The starting design is an antibody Fv that sits against a mostly helical surface of flagellar protein FliT from a Gammaproteobacteria bacterium. Every structure and binding effect described here comes from computation, and none was measured.

Target sequence: MSSDRTRQLVEIIGLSKDMLTKARDHEWQRVAELEVARKTLVMRCFQLPTEEQDVAEVAAAIKEILRLNHDVSEIGRQHQDALVKEIRTGNIGRTASAAYLNCAP

Starting design: VH: EVQLVESGGGLMRPGGSLKLSCAASGFTFSDYWMSWVRQTPEKRLEWVAYIYKGGGSTYYADTEKGRFTISRDNAKNTLYLQLSSLKIEDTAMYYCVRIKPGSTILAYWGQGTSVTVSS VL: DIKMTQSPSSMYASLGERVTFTCKASQDITVAVSWFQQRPGKSPKTLIYRAFNLHDGVPSRFSGSGSGQDYSLTISSLEYEDMGVYFCLQYSREPLTFGGGTKLELK

Folding the sequences together gives this model.
């Protein structure tokens, strides 16, 4: 039980780190695809109750996932702000802004 | 340079035992999970086992449970696979594989050592 | 166990062609798929992990795609050194399971 959950938590964190790498590289389609996969894996991982001996490990993993998710979201906000500024000062159409928002997590 | 060198294969009869070794160099061995994968004469790849970096947790394919034991000696930078109660279907090339950190991803493969079980 | 199905078992292609390998899982594997290349007489080499990511040193002509149960590996322009057998592997659930492989041969 705990060993299988450990492997699942490791992969959920790996997905989250991959999302951060893709966000930094502006690959927002990949971020969205990875998030869908992560959601499925999270639901699978927590189908069964957490045993008391595992609570600290699970809590630490959740904190790491939330921190990574915040970092991805912040990169998305910064990119969105840059696009809005370019639209207001340049010839970039409103379509670019809509496309960006559809890819953000 | 990262190197994984397997050894200890050979010709065995059914029921025999054999211990495979994988000497690791060029990286901090104790930071990595490790795995064994085998390739049958029909060229099918079969996952055998993996082991956590600290050696405390091991995982096996169902059909190898109870006959094979994966272990490691981090002081010697060596991965092991103890094969027991060998069967003809255990004939394969056995590969030592380094797992990518923070995952169960099979990332770096050794050259393999051949095990042949025949009567 | 999750079954990984690769077909066809072999393909023929010419240098410079775009080649696509497919792999189907018996259930959702949450992008937890890797692709491996095995040249004749050599050990397998990891090409792609987590469906989309190139392993270190893999040429950019290789790419991966897919979601859910269906995954693909593409070589954008075939080179002579790309001959060999291509395997997929799921690592979503234990036991880890490989596809049967697709052999790539020059026309």

Residues are numbered sequentially along each chain, not by an antibody scheme. The light chain makes most of the contacts. Light-chain R50 forms salt bridges with target E11 and D18, light-chain T30 and V31 rest against target A37, and the light-chain stretch from Y91 to E94 reaches target R7 and R44. Heavy-chain Y59 and T104 touch target S3 and R7, respectively.

## Variant 1

Can you tell me whether heavy-chain Y to R at position 50 and Y to W at position 59, with light-chain S to R at position 92, improve or worsen predicted binding? They worsen it greatly, so the starting design remains the running best.

Originally, heavy-chain Y50 grazes target R7, heavy-chain Y59 rests on target S3, and light-chain S92 hydrogen-bonds to target R44. The variant cannot be placed reliably on the target. New arginines near target arginines may cause repulsion, but no substitution can be blamed individually.

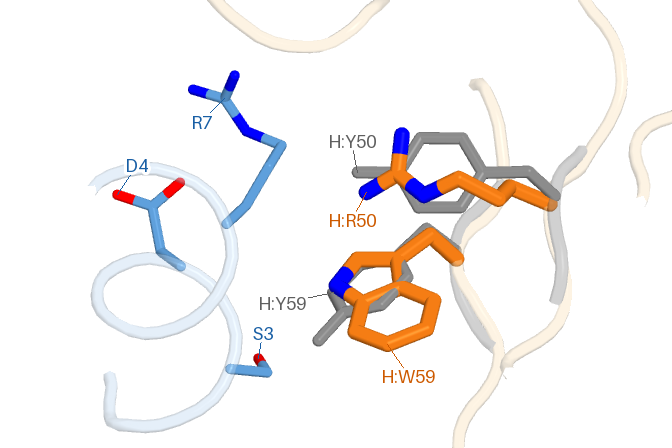
Heavy-chain Y to W at position 59 and Y to R at position 50 are overlaid near target S3, D4 and R7, with old side chains gray, new ones orange and target residues blue. Each close-up shows one of several predicted models, with close polar atoms joined by dashes; only those that persist from model to model count as bonds in the text.

## Variant 2

Give a verdict on light-chain V to L at position 31: tighter, looser, or the same predicted binding? Tighter, and this variant becomes the running best.

Valine touches only target A37, while leucine also reaches target L34. The longer side chain probably fills this hydrophobic patch more completely. Elsewhere, light-chain F52 gains contact with target K22, and light-chain D28 loses its backbone hydrogen bond to target R44.

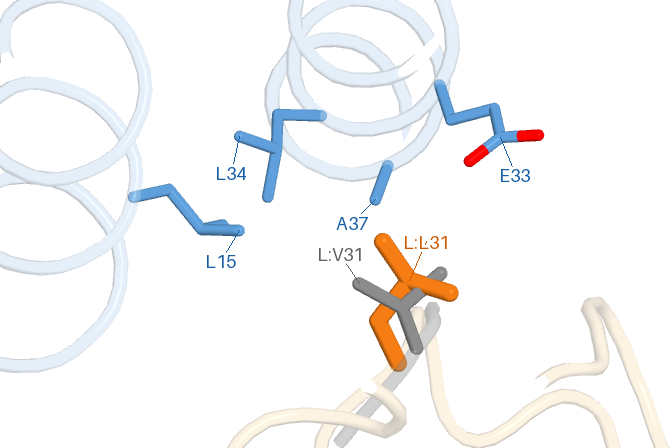
Light-chain V to L at position 31 is shown with target L15, E33, L34 and A37.

## Variant 3

In what direction, if any, would heavy-chain P to Y at position 101 and G to L at position 102, with light-chain A to S at position 32, move predicted binding? Downward, so they are dropped.

Neither residue at heavy-chain position 101 holds a steady contact. Heavy-chain G102 skims target V10 and G14, and leucine merely skims target V10 and K17. Light-chain S32 just reaches target E11, where alanine has no lasting contact. Light-chain S92 gains a backbone hydrogen bond to target R44, while light-chain R50 loses contact with target G14. Replacing proline and glycine may disturb the loop's shape, though the contacts offer no clear cause.

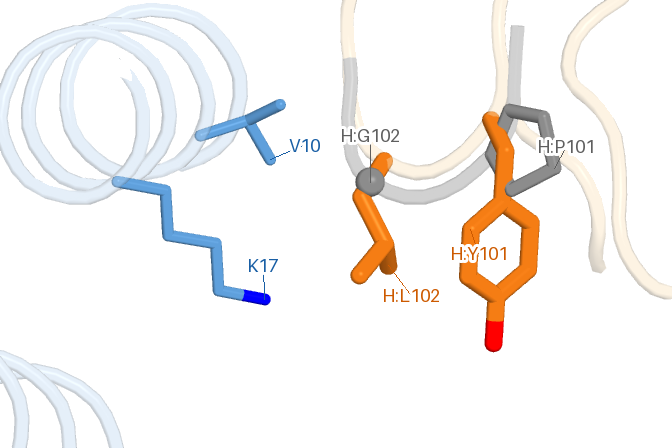
Heavy-chain G to L at position 102 and P to Y at position 101 are shown with target V10 and K17.

## Variant 4

Can you tell me whether heavy-chain Y to W at position 59, with light-chain L to M at position 31 and E to R at position 94, improves or worsens predicted binding? It worsens it greatly, and the running best stands.

The antibody adopts a different pose. Heavy-chain position 59 moves from target S3 to D25, and light-chain position 31 leaves target L34 and A37. Light-chain position 94 trades a salt bridge with target R7 for one with target D25. The charge reversal plausibly destabilizes the original pose, although its effect is not isolated.

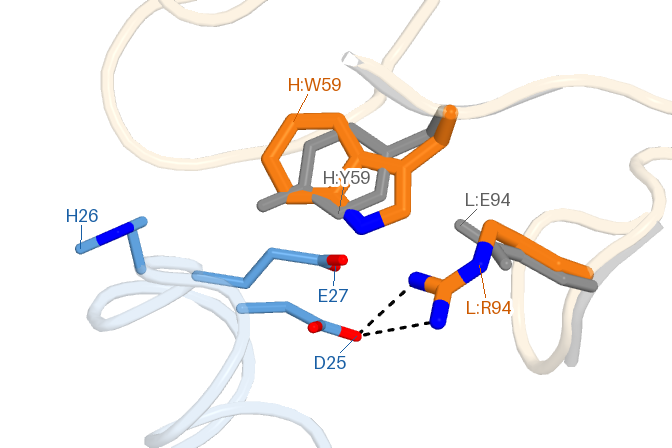
Light-chain E to R at position 94 and heavy-chain Y to W at position 59 are overlaid near target D25, H26 and E27.

## Variant 5

Give a verdict on light-chain R to F at position 93: tighter, looser, or the same predicted binding? Tighter, so F93 joins light-chain L31 in the running best.

The arginine lies against target R44, bringing positive charges together. Phenylalanine keeps that contact without the charge, which probably relieves repulsion, and aromatic rings generally pair well with arginine. Light-chain D28 also recovers its backbone hydrogen bond to target R44.

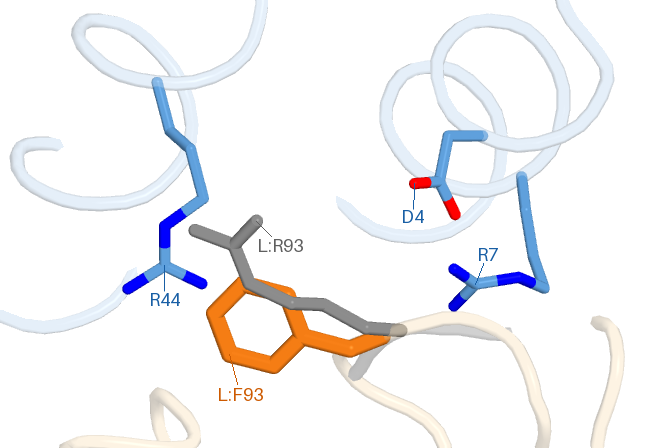
Light-chain R to F at position 93 is shown with target D4, R7 and R44.

## Variant 6

In what direction, if any, would light-chain R to K at position 50 move predicted binding? Sharply downward, so arginine stays.

Light-chain R50 bridges target E11 and D18 while lying against target G14, L15 and L34. With lysine, no dependable pose emerges. Positive charge alone therefore seems insufficient, perhaps because lysine lacks the reach and the broad, flat hydrogen-bonding tip of arginine.

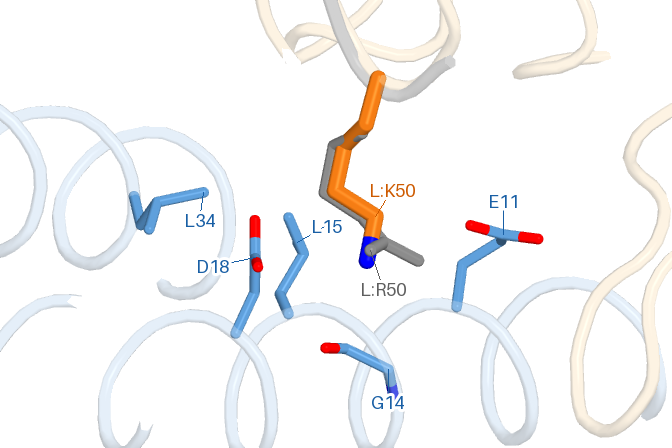
Light-chain R to K at position 50 is shown with target E11, G14, L15, D18 and L34.

## Variant 7

Can you tell me whether heavy-chain G to D at position 54 improves or worsens predicted binding? Neither; it looks neutral, and the running best is unchanged.

Neither glycine nor aspartate makes lasting contact with the target, so the added charge presumably has little to act on.

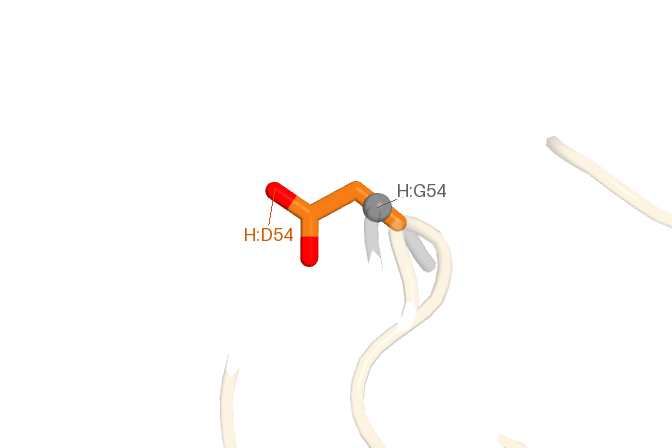
Heavy-chain G to D at position 54 is shown, with no target residue close enough to draw.

## Variant 8

Give a verdict on light-chain R to H at position 50, N to I at position 53 and L to Y at position 96: tighter, looser, or the same predicted binding? Far looser, and none is kept.

In the running best, light-chain R50 pairs with target E11 and D18, light-chain N53 hydrogen-bonds to target D18 and K22, and light-chain L96 brushes target R7. The variant has no trustworthy pose to compare. Histidine is shorter than arginine and mostly uncharged, and an isoleucine side chain cannot hydrogen-bond, so the polar network around target D18 may be lost. Each substitution's share is unknown.

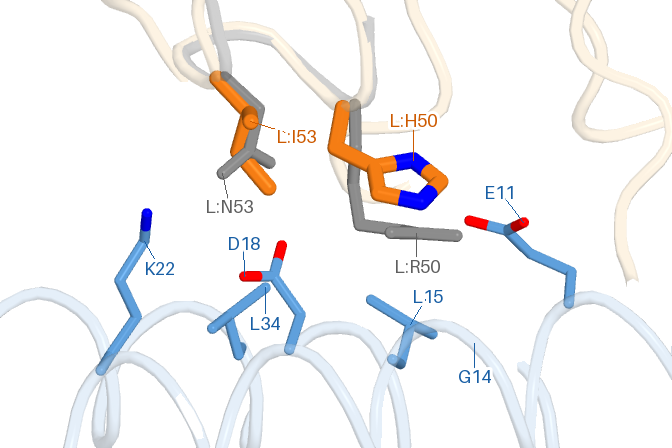
Light-chain R to H at position 50 and N to I at position 53 are overlaid near target E11, G14, L15, D18, K22 and L34.

## Variant 9

In what direction, if any, would heavy-chain Y to H at position 50 move predicted binding? No direction; it stays roughly put, and tyrosine is retained.

Tyrosine rests against target R7, whereas the smaller histidine makes no steady contact. That packing apparently contributes little in this design.

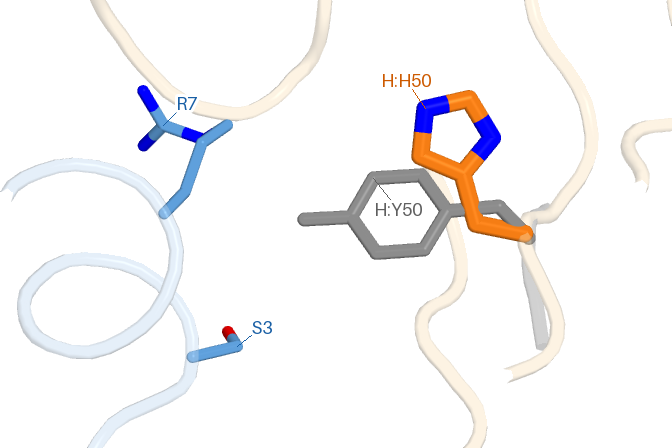
Heavy-chain Y to H at position 50 is shown with target S3 and R7.

## Variant 10

Can you tell me whether heavy-chain T to D at position 104 improves or worsens predicted binding? Neither; it looks about neutral and is not carried forward.

Threonine touches target R7. Aspartate might seem a natural partner for that arginine, but it forms no lasting contact with the target. The threonine contact appears dispensable.

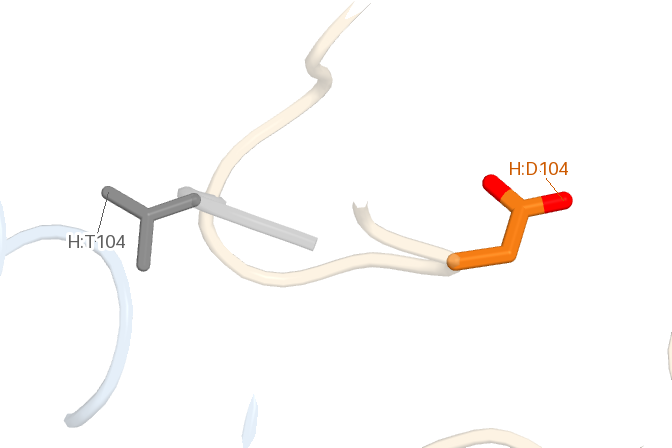
Heavy-chain T to D at position 104 is shown as an overlay, with no target residue close enough to draw.

## Variant 11

Give a verdict on light-chain L to I at position 96: tighter, looser, or the same predicted binding? About the same, so leucine stays.

Leucine only grazes target R7, and isoleucine has no steady contact. Exchanging similar hydrophobic side chains at so marginal a contact probably changes little.

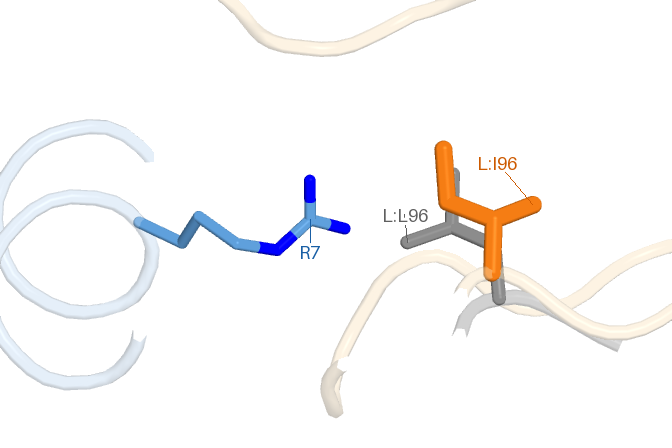
Light-chain L to I at position 96 is shown with target R7.

## Variant 12

In what direction, if any, would light-chain F to M at position 52 move predicted binding? Downward, and the running best keeps phenylalanine.

The ring lies against target K22, R30 and L34, while methionine retains only R30. Light-chain R50 also loses contact with target L34, and light-chain N53 loses its hydrogen bond to target K22. New contacts with target E11, from heavy-chain T104 and light-chain Y91, do not appear to compensate. A broad, rigid ring may support this region better than a flexible side chain.

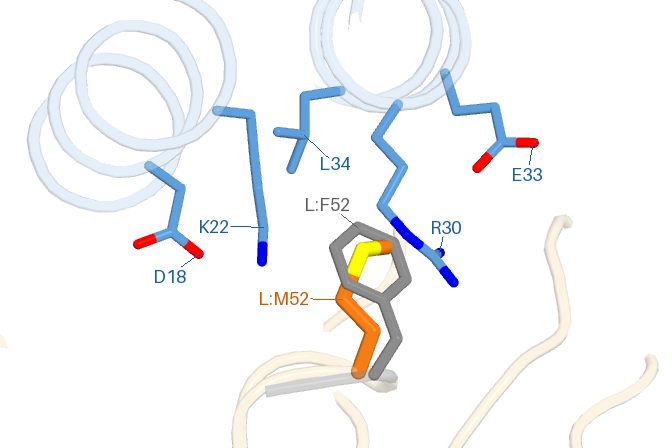
Light-chain F to M at position 52 is shown with target D18, K22, R30, E33 and L34.

## Variant 13

Can you tell me whether heavy-chain G to D at position 54 and T to S at position 104, with light-chain A to L at position 32, improve or worsen predicted binding? They improve it, and all three enter the running best.

Light-chain L32 packs against target E11, which alanine scarcely reaches. Heavy-chain position 54 still has no steady contact, and position 104 gives up target R7. Elsewhere, heavy-chain W33 meets target T6, and heavy-chain Y50 and Y52 gain hydrogen bonds to target D4. Heavy-chain Y59 leaves target S3, while light-chain R50 loses its salt bridge to target E11 and its packing against target D18.

The leucine is a tempting explanation, since the aspartate alone looks neutral, but the gain can be assigned only to the combination.

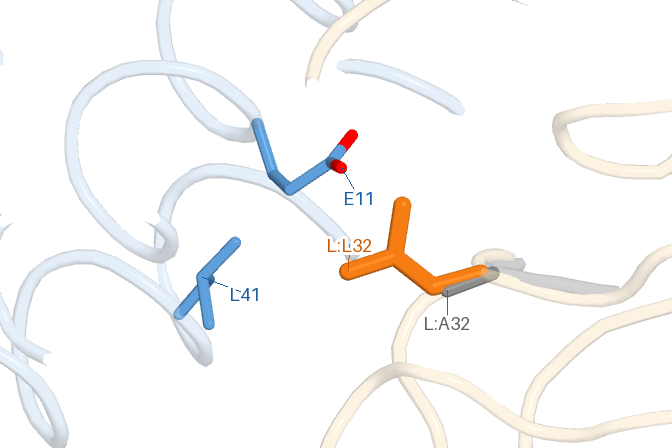
Light-chain A to L at position 32 is shown with target E11 and L41.

## Variant 14

Give a verdict on light-chain R to N at position 50: tighter, looser, or the same predicted binding? Far looser, so the substitution is discarded.

Here arginine forms a salt bridge with target D18, hydrogen-bonds to the backbone of target G14, and lies against target G14 and L15. Asparagine offers only a hydrogen bond to target D18. The pose shifts, separating heavy-chain W33 from target T6 and R7 and breaking the hydrogen bond between heavy-chain Y50 and target D4. This suggests that the arginine helps position the whole antibody.

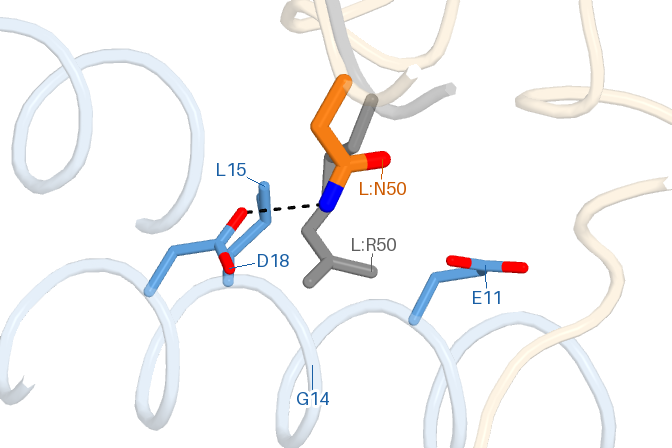
Light-chain R to N at position 50 is shown with target E11, G14, L15 and D18.

## Variant 15

In what direction, if any, would light-chain F to R at position 93 move predicted binding? Downward, so phenylalanine remains.

Both side chains touch target R44, but arginine brings back the like-charge pairing. Heavy-chain Y50 and Y52 also lose their hydrogen bonds to target D4, although heavy-chain Y59 gains one to the backbone of target S3. Together with variant 5, this reversal points to repulsion from target R44 as a likely cost.

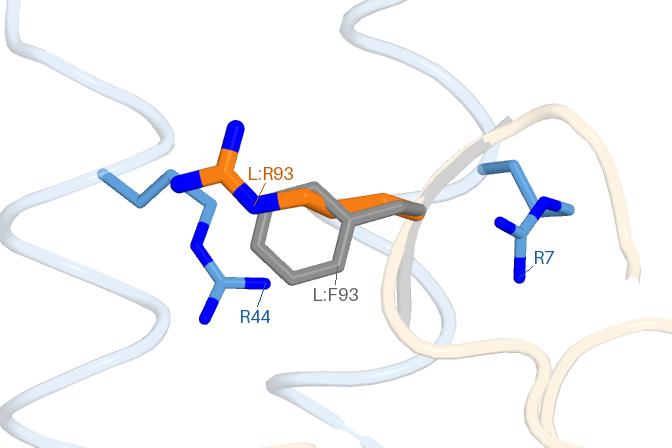
Light-chain F to R at position 93 is shown with target R7 and R44.

## The design and its target

Variant 13 is the overall best and is predicted to bind far better than the starting design. It carries heavy-chain D54 and S104 and light-chain L31, L32 and F93.

Final design: VH: EVQLVESGGGLMRPGGSLKLSCAASGFTFSDYWMSWVRQTPEKRLEWVAYIYKDGGSTYYADTEKGRFTISRDNAKNTLYLQLSSLKIEDTAMYYCVRIKPGSSILAYWGQGTSVTVSS VL: DIKMTQSPSSMYASLGERVTFTCKASQDITLLVSWFQQRPGKSPKTLIYRAFNLHDGVPSRFSGSGSGQDYSLTISSLEYEDMGVYFCLQYSFEPLTFGGGTKLELK

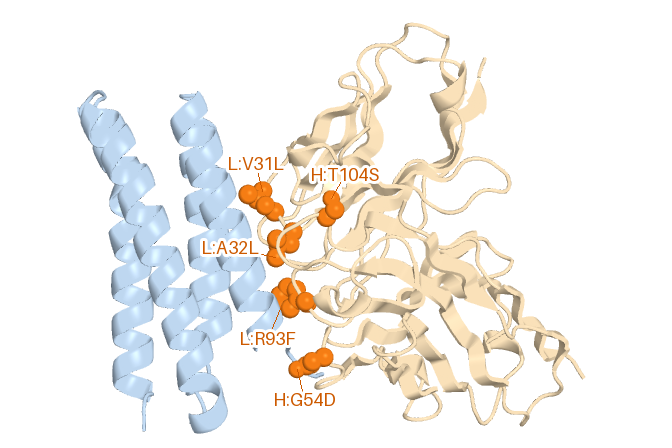
The whole final complex is shown with the target pale blue, the binder pale orange, and side chains that differ from the start as orange spheres.

Above all, the predictions favor arginine at light-chain position 50, facing target G14, L15 and D18. Nearby, they favor leucine at light-chain position 31 against target L15, L34 and A37, and phenylalanine at light-chain position 52 against target R30. Beside target R44, they prefer an uncharged phenylalanine ring at light-chain position 93. Leucine at light-chain position 32, against target E11, is favored as part of a combination.

The best model also keeps polar links from light-chain N53, S92 and E94 to target D18, R44 and R7, respectively, though none is tested alone. Heavy-chain W33, Y50 and Y52 supply aromatic contacts around target D4, T6 and R7. Heavy-chain positions 54 and 104 and light-chain position 96 tolerate the substitutions tried.

The predictions argue against replacing light-chain R50, even with lysine, against exchanging light-chain F52 for methionine, and against placing positive charge beside target R44 or, less certainly, target R7.